Side-chain substitutions in a minibinder against a PadR family regulator

The target is a PadR family transcriptional regulator from Gemmatimonadota, represented by this sequence: MSLRFAILGFLSVRPFSGYDLKRAFDQSVRHFWTADQAAIYRTLGELESKGLVEHERIAQDLRPDRNLFRPTEAGLAALDDWLTTPSPAAPRREPFLVRLFFSGRIDPDALLALVRAELDSVHDELRAFGDYVASLEAQVPDATDAWKAAMIGPLLTLTNGVSLGVAYRDWLTRIEGQLEGGSLTAELLLADLRAQLPDTDSSG

Our starting design is an 82-residue minibinder: GLSPALRIAIEDLRNFLRSDPVRKRAARGDPLSFFGQQLYQVIFFVILLASADDDDFSFDNLGFEDFPHLDNPNFPFFRRDR

In silico complex, binder last:
Amino acid sequence: MSLRFAILGFLSVRPFSGYDLKRAFDQSVRHFWTADQAAIYRTLGELESKGLVEHERIAQDLRPDRNLFRPTEAGLAALDDWLTTPSPAAPRREPFLVRLFFSGRIDPDALLALVRAELDSVHDELRAFGDYVASLEAQVPDATDAWKAAMIGPLLTLTNGVSLGVAYRDWLTRIEGQLEGGSLTAELLLADLRAQLPDTDSSG
Amino acid sequence: GLSPALRIAIEDLRNFLRSDPVRKRAARGDPLSFFGQQLYQVIFFVILLASADDDDFSFDNLGFEDFPHLDNPNFPFFRRDR
Repeated sequence: MSLRFAILGFLSVRPFSGYDLKRAFDQSVRHFWTADQAAIYRTLGELESKGLVEHERIAQDLRPDRNLFRPTEAGLAALDDWLTTPSPAAPRREPFLVRLFFSGRIDPDALLALVRAELDSVHDELRAFGDYVASLEAQVPDATDAWKAAMIGPLLTLTNGVSLGVAYRDWLTRIEGQLEGGSLTAELLLADLRAQLPDTDSSG
Repeated sequence: GLSPALRIAIEDLRNFLRSDPVRKRAARGDPLSFFGQQLYQVIFFVILLASADDDDFSFDNLGFEDFPHLDNPNFPFFRRDR
């Protein structure tokens, strides 16, 4: 299901051959969708049979002809409908959380070292976010209105990434301090969790 | 030639690819973190957007051969010679 709308999404930006579309998938969304060449061509065929995409055969001087795909008006309407329809959240995998889940099996000093390594990693990632945001800011004065409008969606996703990265850094910093302090108990962790949760019980 | 906007977008990708978080994760065979994947996706989208009117653009212009640390199946990039 999602492969159809990912293909329509790429085609809404520019036309692609099936080969170039595979390249774009491999380079942009591979961790969310694994799609081999056959699946992409099969999905393009399905979309075409439904009137959602069309192709044009392009002659090439030194290579075999290839089919350039683009969305139809119906394809763009289907994409727009899907974009406005809520969908279930996808599962997230985080290997570090798995390590923490079973961390009672390892030495506390080894656990502290793992937390510190993860904290260093997130500091480096936040710096990379900062460097890229600075590049984008430098481009804004000369940017067209079309570029600025096209960037709203991507920039919203960056705000999510930064918000989650900052929260993750802050959480790891708290974990590091708790491990350095010793005497970590279930009782203290449950009290910490209660203190962070919104008060859902009101007296009255 | 590539447009100035496309050259900047490609240089931003190349700077990200040589950054410490990418190099360290690629060396361990770890995927990018969720945050790193979000950043990469936006960098790549900007390339795609800038390439829409540039007939000279090819995905070969991205120069992935300059970054052998990316030759890992858990990373978001595919290399043909593997």

The site is mostly helical. The binder's third helix lies across the target's Phe129, Tyr132, Pro154 and Leu158 and reaches an aromatic patch at its Phe10 and Phe16. The binder's second helix faces an acidic edge, formed by target Asp124 and Glu125, while a long loop passes target Arg23. Every structure here is predicted, and every outcome is computed from those structures rather than measured. We compare each mutant with the running best, initially the starting design.

We begin in the binder's long loop with Arg80 to Phe, which is computed to be neutral. The arginine hydrogen bonds to target Tyr19, whereas the phenylalanine rests against target Ala35. A polar contact is traded for a nonpolar one, and we keep the starting design.

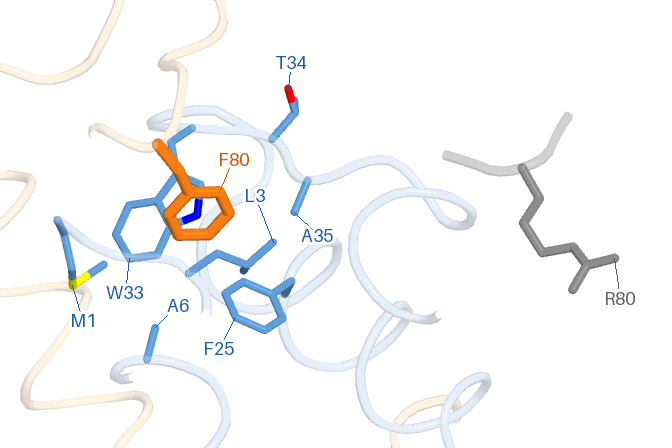
Arg80 to Phe, with the old binder laid onto the new pose, shows the old side chain in gray, the new in orange, and target residues including Phe25, Trp33 and Ala35 in blue. Each close-up shows one of several predicted models, with close polar atoms joined by dashes; the text goes by what most predictions agree on, which may be fewer bonds.

Phe45 to Tyr, in the binder's third helix, leaves the modelled interaction about the same. The phenylalanine touches target Val13 and Pro154, and the tyrosine retains only the proline contact. The added hydroxyl seems to be tolerated without finding a partner, and Phe45 stays.

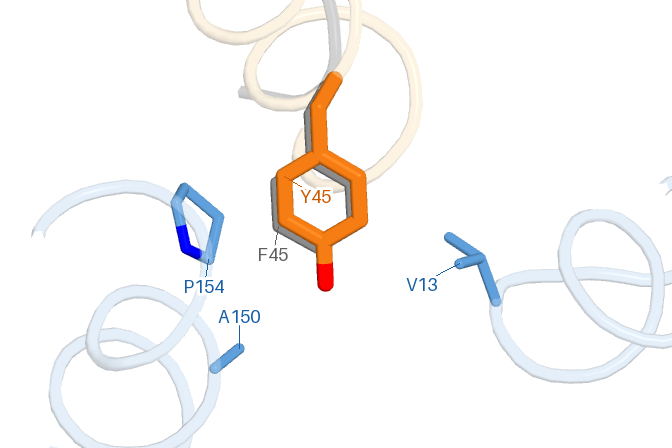
Phe45 to Tyr is shown with target Val13, Ala150 and Pro154.

With Leu48 to Lys, a turn further along that helix, the modelled interaction gets much weaker. The leucine sits against target Phe10 and Phe16. The mutant cannot be placed reliably on the target, so we have no new contacts to read. A reasonable inference is that a charged amine is costly to bury in this patch, particularly near target Arg14. We set it aside.

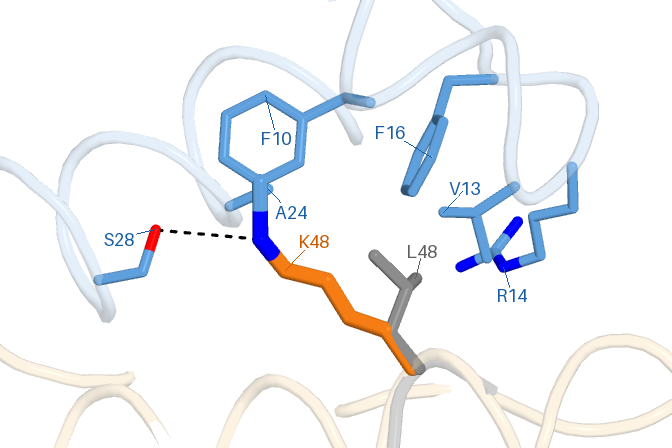
Leu48 to Lys is shown with target residues including Phe10, Arg14 and Phe16.

Pro76 to Lys, in the binder's long loop, makes no appreciable computed difference. Neither residue holds a steady contact with the target, which probably explains why such a change in charge and flexibility matters so little. The proline remains.

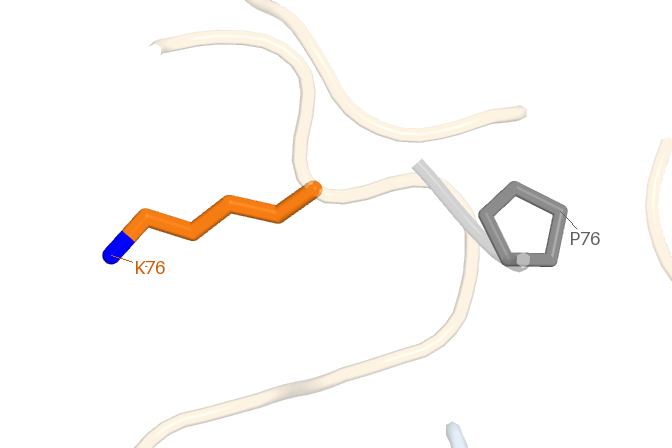
Pro76 to Lys is shown with the old binder laid onto the new pose and no target residue near enough to draw.

In the binder's second helix, Lys24 to Tyr is computed to be neutral. A salt bridge to target Asp124 gives way to packing against target Ala117 and Ser121. Elsewhere, binder Arg25 and Asp30 gain salt bridges to target Glu118 and Arg99, respectively, but binder Arg28 also approaches the like charge of that arginine. These changes may cancel, and we keep the lysine.

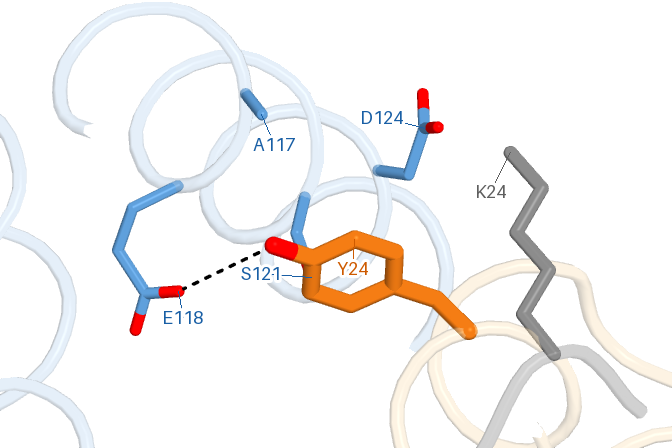
Lys24 to Tyr is shown with target Ala117, Glu118, Ser121 and Asp124.

Leu48 to Ala, in the binder's third helix, is computed to be favorable. Where the leucine meets target Phe10 and Phe16, the alanine meets target Arg14 and Phe16, and the binder shifts its position. Binder Phe44 leaves target Ser28 and gains contacts with target Phe10, Phe16 and Ala24. A small, uncharged side chain may therefore help by making room for a neighboring ring to reach the aromatic patch. This mutant becomes the running best.

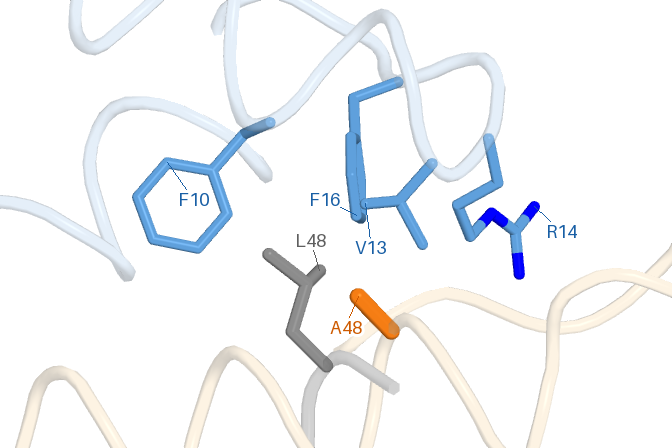
Leu48 to Ala is shown with target Phe10, Val13, Arg14 and Phe16.

On that background, Phe75 to Tyr in the binder's long loop leaves the modelled interaction essentially unchanged. Neither ring engages the target consistently, so the hydroxyl has no evident job to do. It is not carried forward.

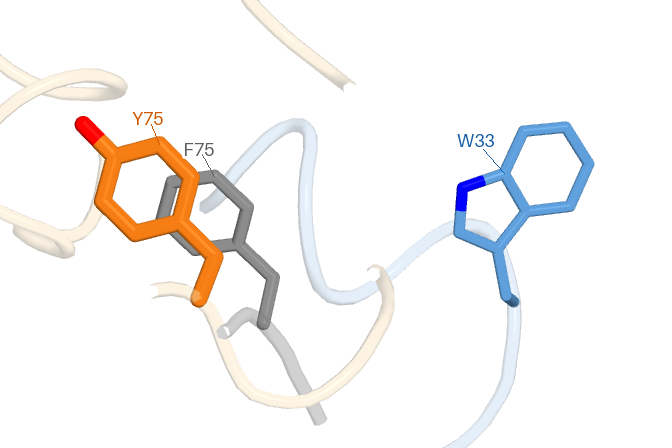
Phe75 to Tyr is shown with target Trp33.

Arg80 to His, in the same loop, comes out computationally level with the running best. By now the arginine lies near the like charge of target Arg23, while the histidine only grazes target Tyr19. Removing a possible repulsion brings no visible benefit, perhaps because this end of the binder contributes little, and Arg80 stays.

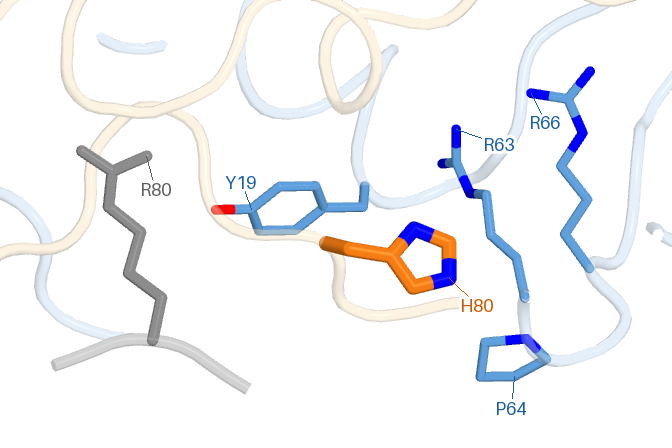
Arg80 to His is shown with the old binder laid onto the new pose, alongside target Tyr19, Arg63, Pro64 and Arg66.

The binder loop substitution Ser58 to Tyr is also computed to be neutral. The serine just brushes target Asp20 and Arg66, and the tyrosine lies against that arginine. Aromatic rings often pair well with arginine, but this added contact earns the mutant no advantage, so we retain the serine.

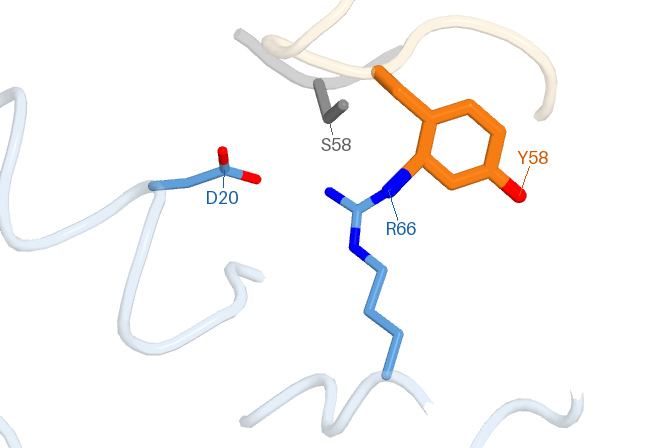
Ser58 to Tyr is shown with target Asp20 and Arg66.

Ile43 to Trp, in the binder's third helix, is computed to be strongly unfavorable. The isoleucine touches target Tyr132, and the tryptophan extends to target Ser135 and Leu136 as well. However, the binder moves, its Asp12 loses packing against target Tyr132, and its Leu39 loses target Ala128. The new side chain's shape seems to disturb the surrounding fit, even though it touches more of the target. We keep Ile43.

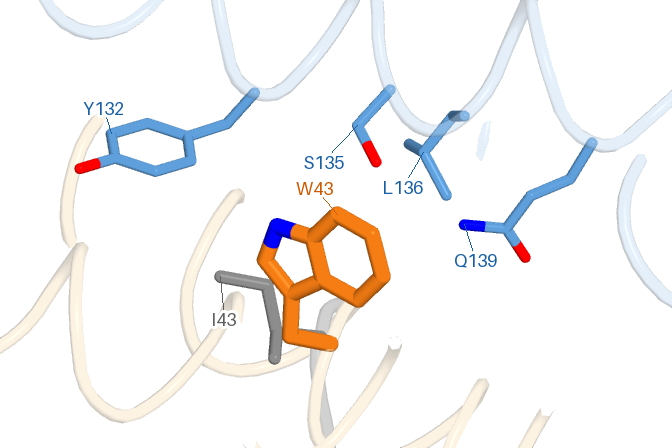
Ile43 to Trp is shown with target Tyr132, Ser135, Leu136 and Gln139.

The modelled interaction holds steady with Phe59 to Val in the binder's long loop. Both residues lie against target Asp20 and Arg23, and both hydrogen bond to that aspartate through the backbone. These contacts apparently need no aromatic ring. The running best is unchanged.

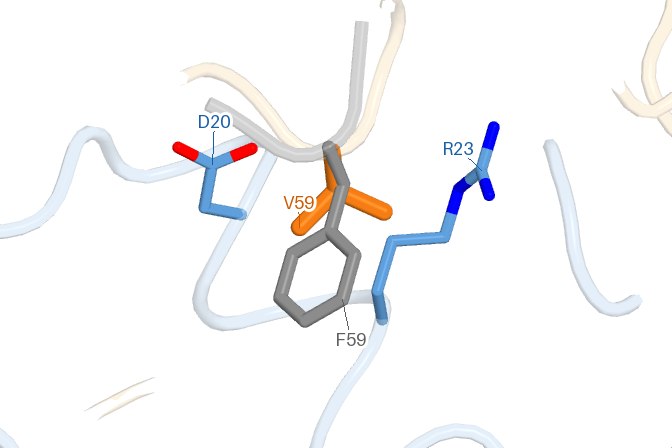
Phe59 to Val is shown with target Asp20 and Arg23.

Back in the binder's third helix, Ile43 to Phe makes the modelled interaction weaker. The ring still contacts target Tyr132, and the binder even gains packing elsewhere, against target Gln27 and Val13. The contacts do not explain the loss, though a flat ring may fit less well than a compact, branched side chain. The substitution is dropped.

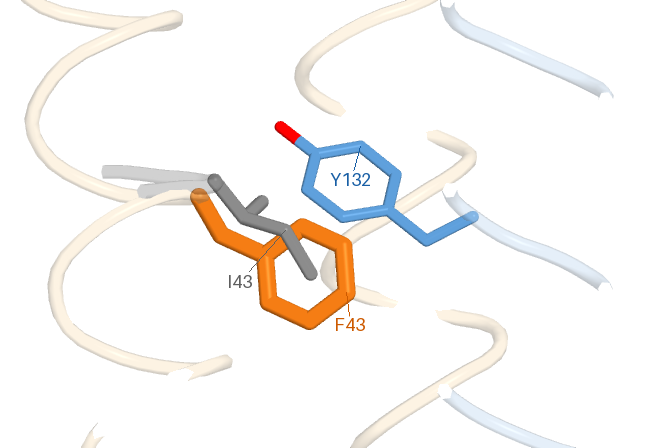
Ile43 to Phe is shown with target Tyr132.

Ile43 to Leu is computed to be unfavorable too. Leucine makes only glancing contact with target Tyr132, and although binder Asn15 now reaches that tyrosine, binder Ile8 loses target Gln139. Since leucine and isoleucine are isomers, size alone cannot be the issue. Taken together, the substitutions here suggest a preference for the shape of isoleucine, which branches close to the backbone, and it stays.

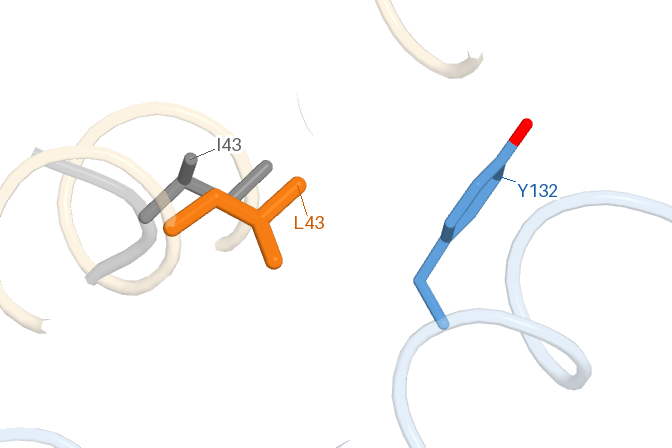
Ile43 to Leu is shown with target Tyr132.

With Phe35 to Arg, near the start of the binder's third helix, the modelled interaction gets stronger. The phenylalanine lies among target Glu125, Phe129, Gly161, Leu164, Gly165 and Tyr168. The arginine preserves much of that packing and adds a salt bridge to the glutamate. It plausibly suits a nonpolar pocket with an acidic rim, offering a hydrocarbon stem to the walls and a positive tip to the edge. The running best now carries Arg35 and Ala48.

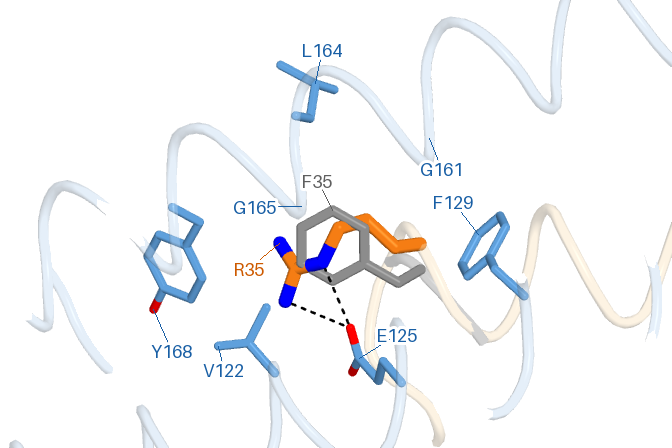
Phe35 to Arg is shown with target residues including Glu125, Phe129, Leu164 and Tyr168.

Tyr40 to Phe and Val42 to Phe, made together in the same helix, are computed to be unfavorable. Without its hydroxyl, binder residue 40 loses a hydrogen bond to the backbone of target Arg23 and moves from target Ala24 to Phe32. The new ring at 42 keeps the valine's contacts with target Tyr132, Pro154 and Leu158, adding target Leu136, Met151 and Leu155. The lost bond, crowding by the ring, or both could be responsible. Neither substitution is kept.

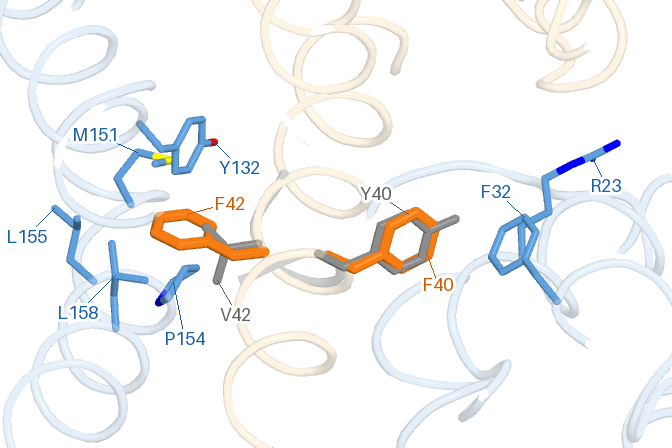
Tyr40 to Phe and Val42 to Phe are shown with target residues including Arg23, Phe32, Tyr132 and Pro154.

Leu39 to Phe, also in the third helix, has little computed effect. Both side chains touch target Phe129 and Tyr132, but the ring exchanges target Ala128 for Val133, Leu158 and Val162. The binder shifts, gaining a hydrogen bond from its Gln38 to the backbone of target Thr157, while its Arg35 loses target Leu164. There appears to be room for the ring but no net reward, so Leu39 remains.

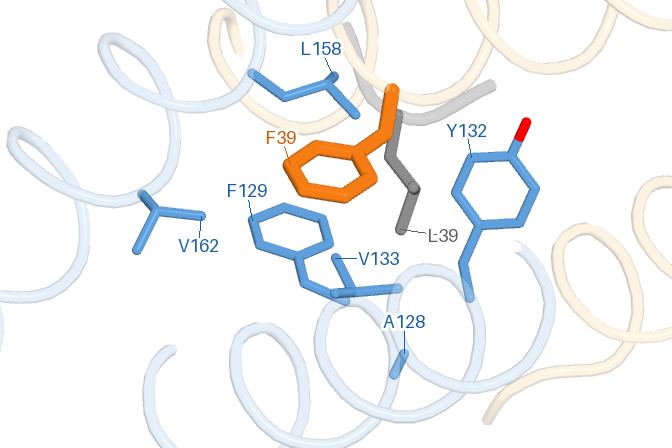
Leu39 to Phe is shown with target residues including Phe129, Tyr132, Val133 and Leu158.

Pro21 to Tyr in the binder's second helix and Val46 to Glu in its third are together computed to be favorable. The tyrosine lies against target Asp124 and Glu125, as the proline does. The glutamate replaces the valine's contact with target Met151 by hydrogen bonds to target Tyr132 and Gln139. Binder Asp12 also bonds to that glutamine, while binder Arg25 loses its salt bridge to target Glu125. The polar network may help, as may replacing a helical proline, but we cannot divide the credit. Both substitutions enter the running best.

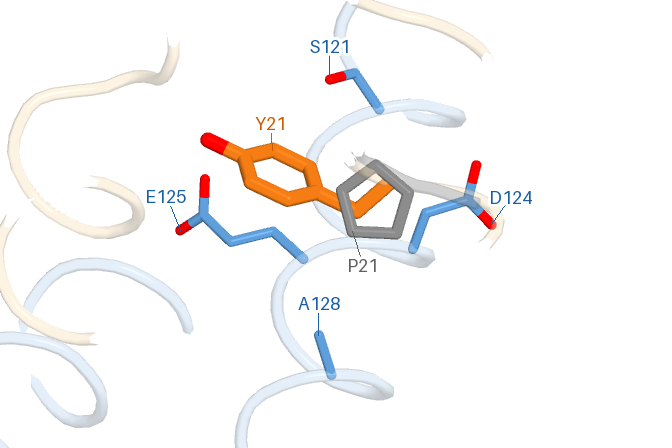
Pro21 to Tyr is shown with target Ser121, Asp124, Glu125 and Ala128.

Glu46 to Gln, in the binder's third helix, leaves the modelled interaction where it is. The amide preserves the hydrogen bonds to target Tyr132 and Gln139, although binder Phe45 loses contact with target Ala150. The negative charge therefore seems dispensable here. With nothing gained, we keep the glutamate.

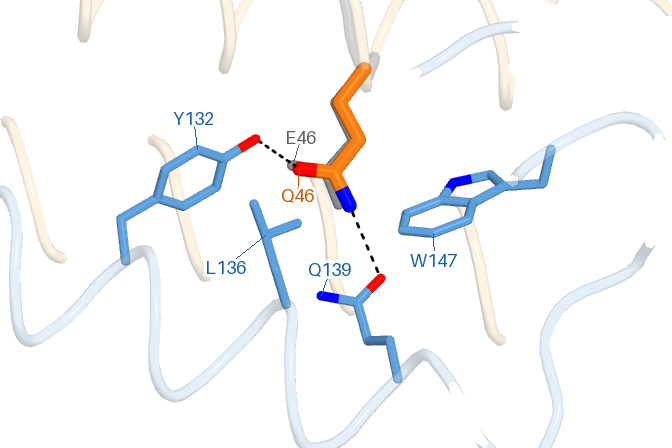
Glu46 to Gln is shown with target Tyr132, Leu136, Gln139 and Trp147.

The best design overall thus combines Pro21 to Tyr, Phe35 to Arg, Val46 to Glu and Leu48 to Ala. Its modelled interaction is much stronger than the starting design's, and its interface is predicted with confidence.

Here is its sequence: GLSPALRIAIEDLRNFLRSDYVRKRAARGDPLSFRGQQLYQVIFFEIALASADDDDFSFDNLGFEDFPHLDNPNFPFFRRDR

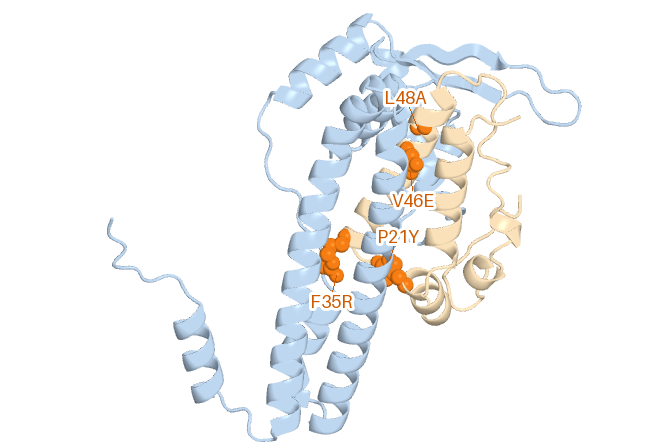
The whole final complex is shown with the target in pale blue, the binder in pale orange, and the side chains that differ from the start as orange spheres.

So what does this target want from a binder? The predictions favor an interface carried by one largely nonpolar helix. Binder Leu39, Val42 and Ile43 gather around target Tyr132, with isoleucine preferred at 43. Binder Phe44, Phe45 and Leu49 cover the surface running from target Phe10 and Phe16 to Met151, and a small alanine at binder position 48 appears to let Phe44 settle in.

Around that core, the predictions favor polar groups with specific partners, most clearly an arginine at binder position 35 that both packs and pairs with target Glu125. Glutamate and glutamine serve about equally at binder position 46, bonding to target Tyr132 and Gln139, though the computed gain is seen only alongside binder Tyr21. The predictions argue against lysine at binder position 48, against tryptophan, phenylalanine or leucine at 43, and against phenylalanines at 40 and 42 together. They are largely indifferent to the loop substitutions tried, and they seem to reward matching shape and chemistry along the helix more than simply touching more of the target.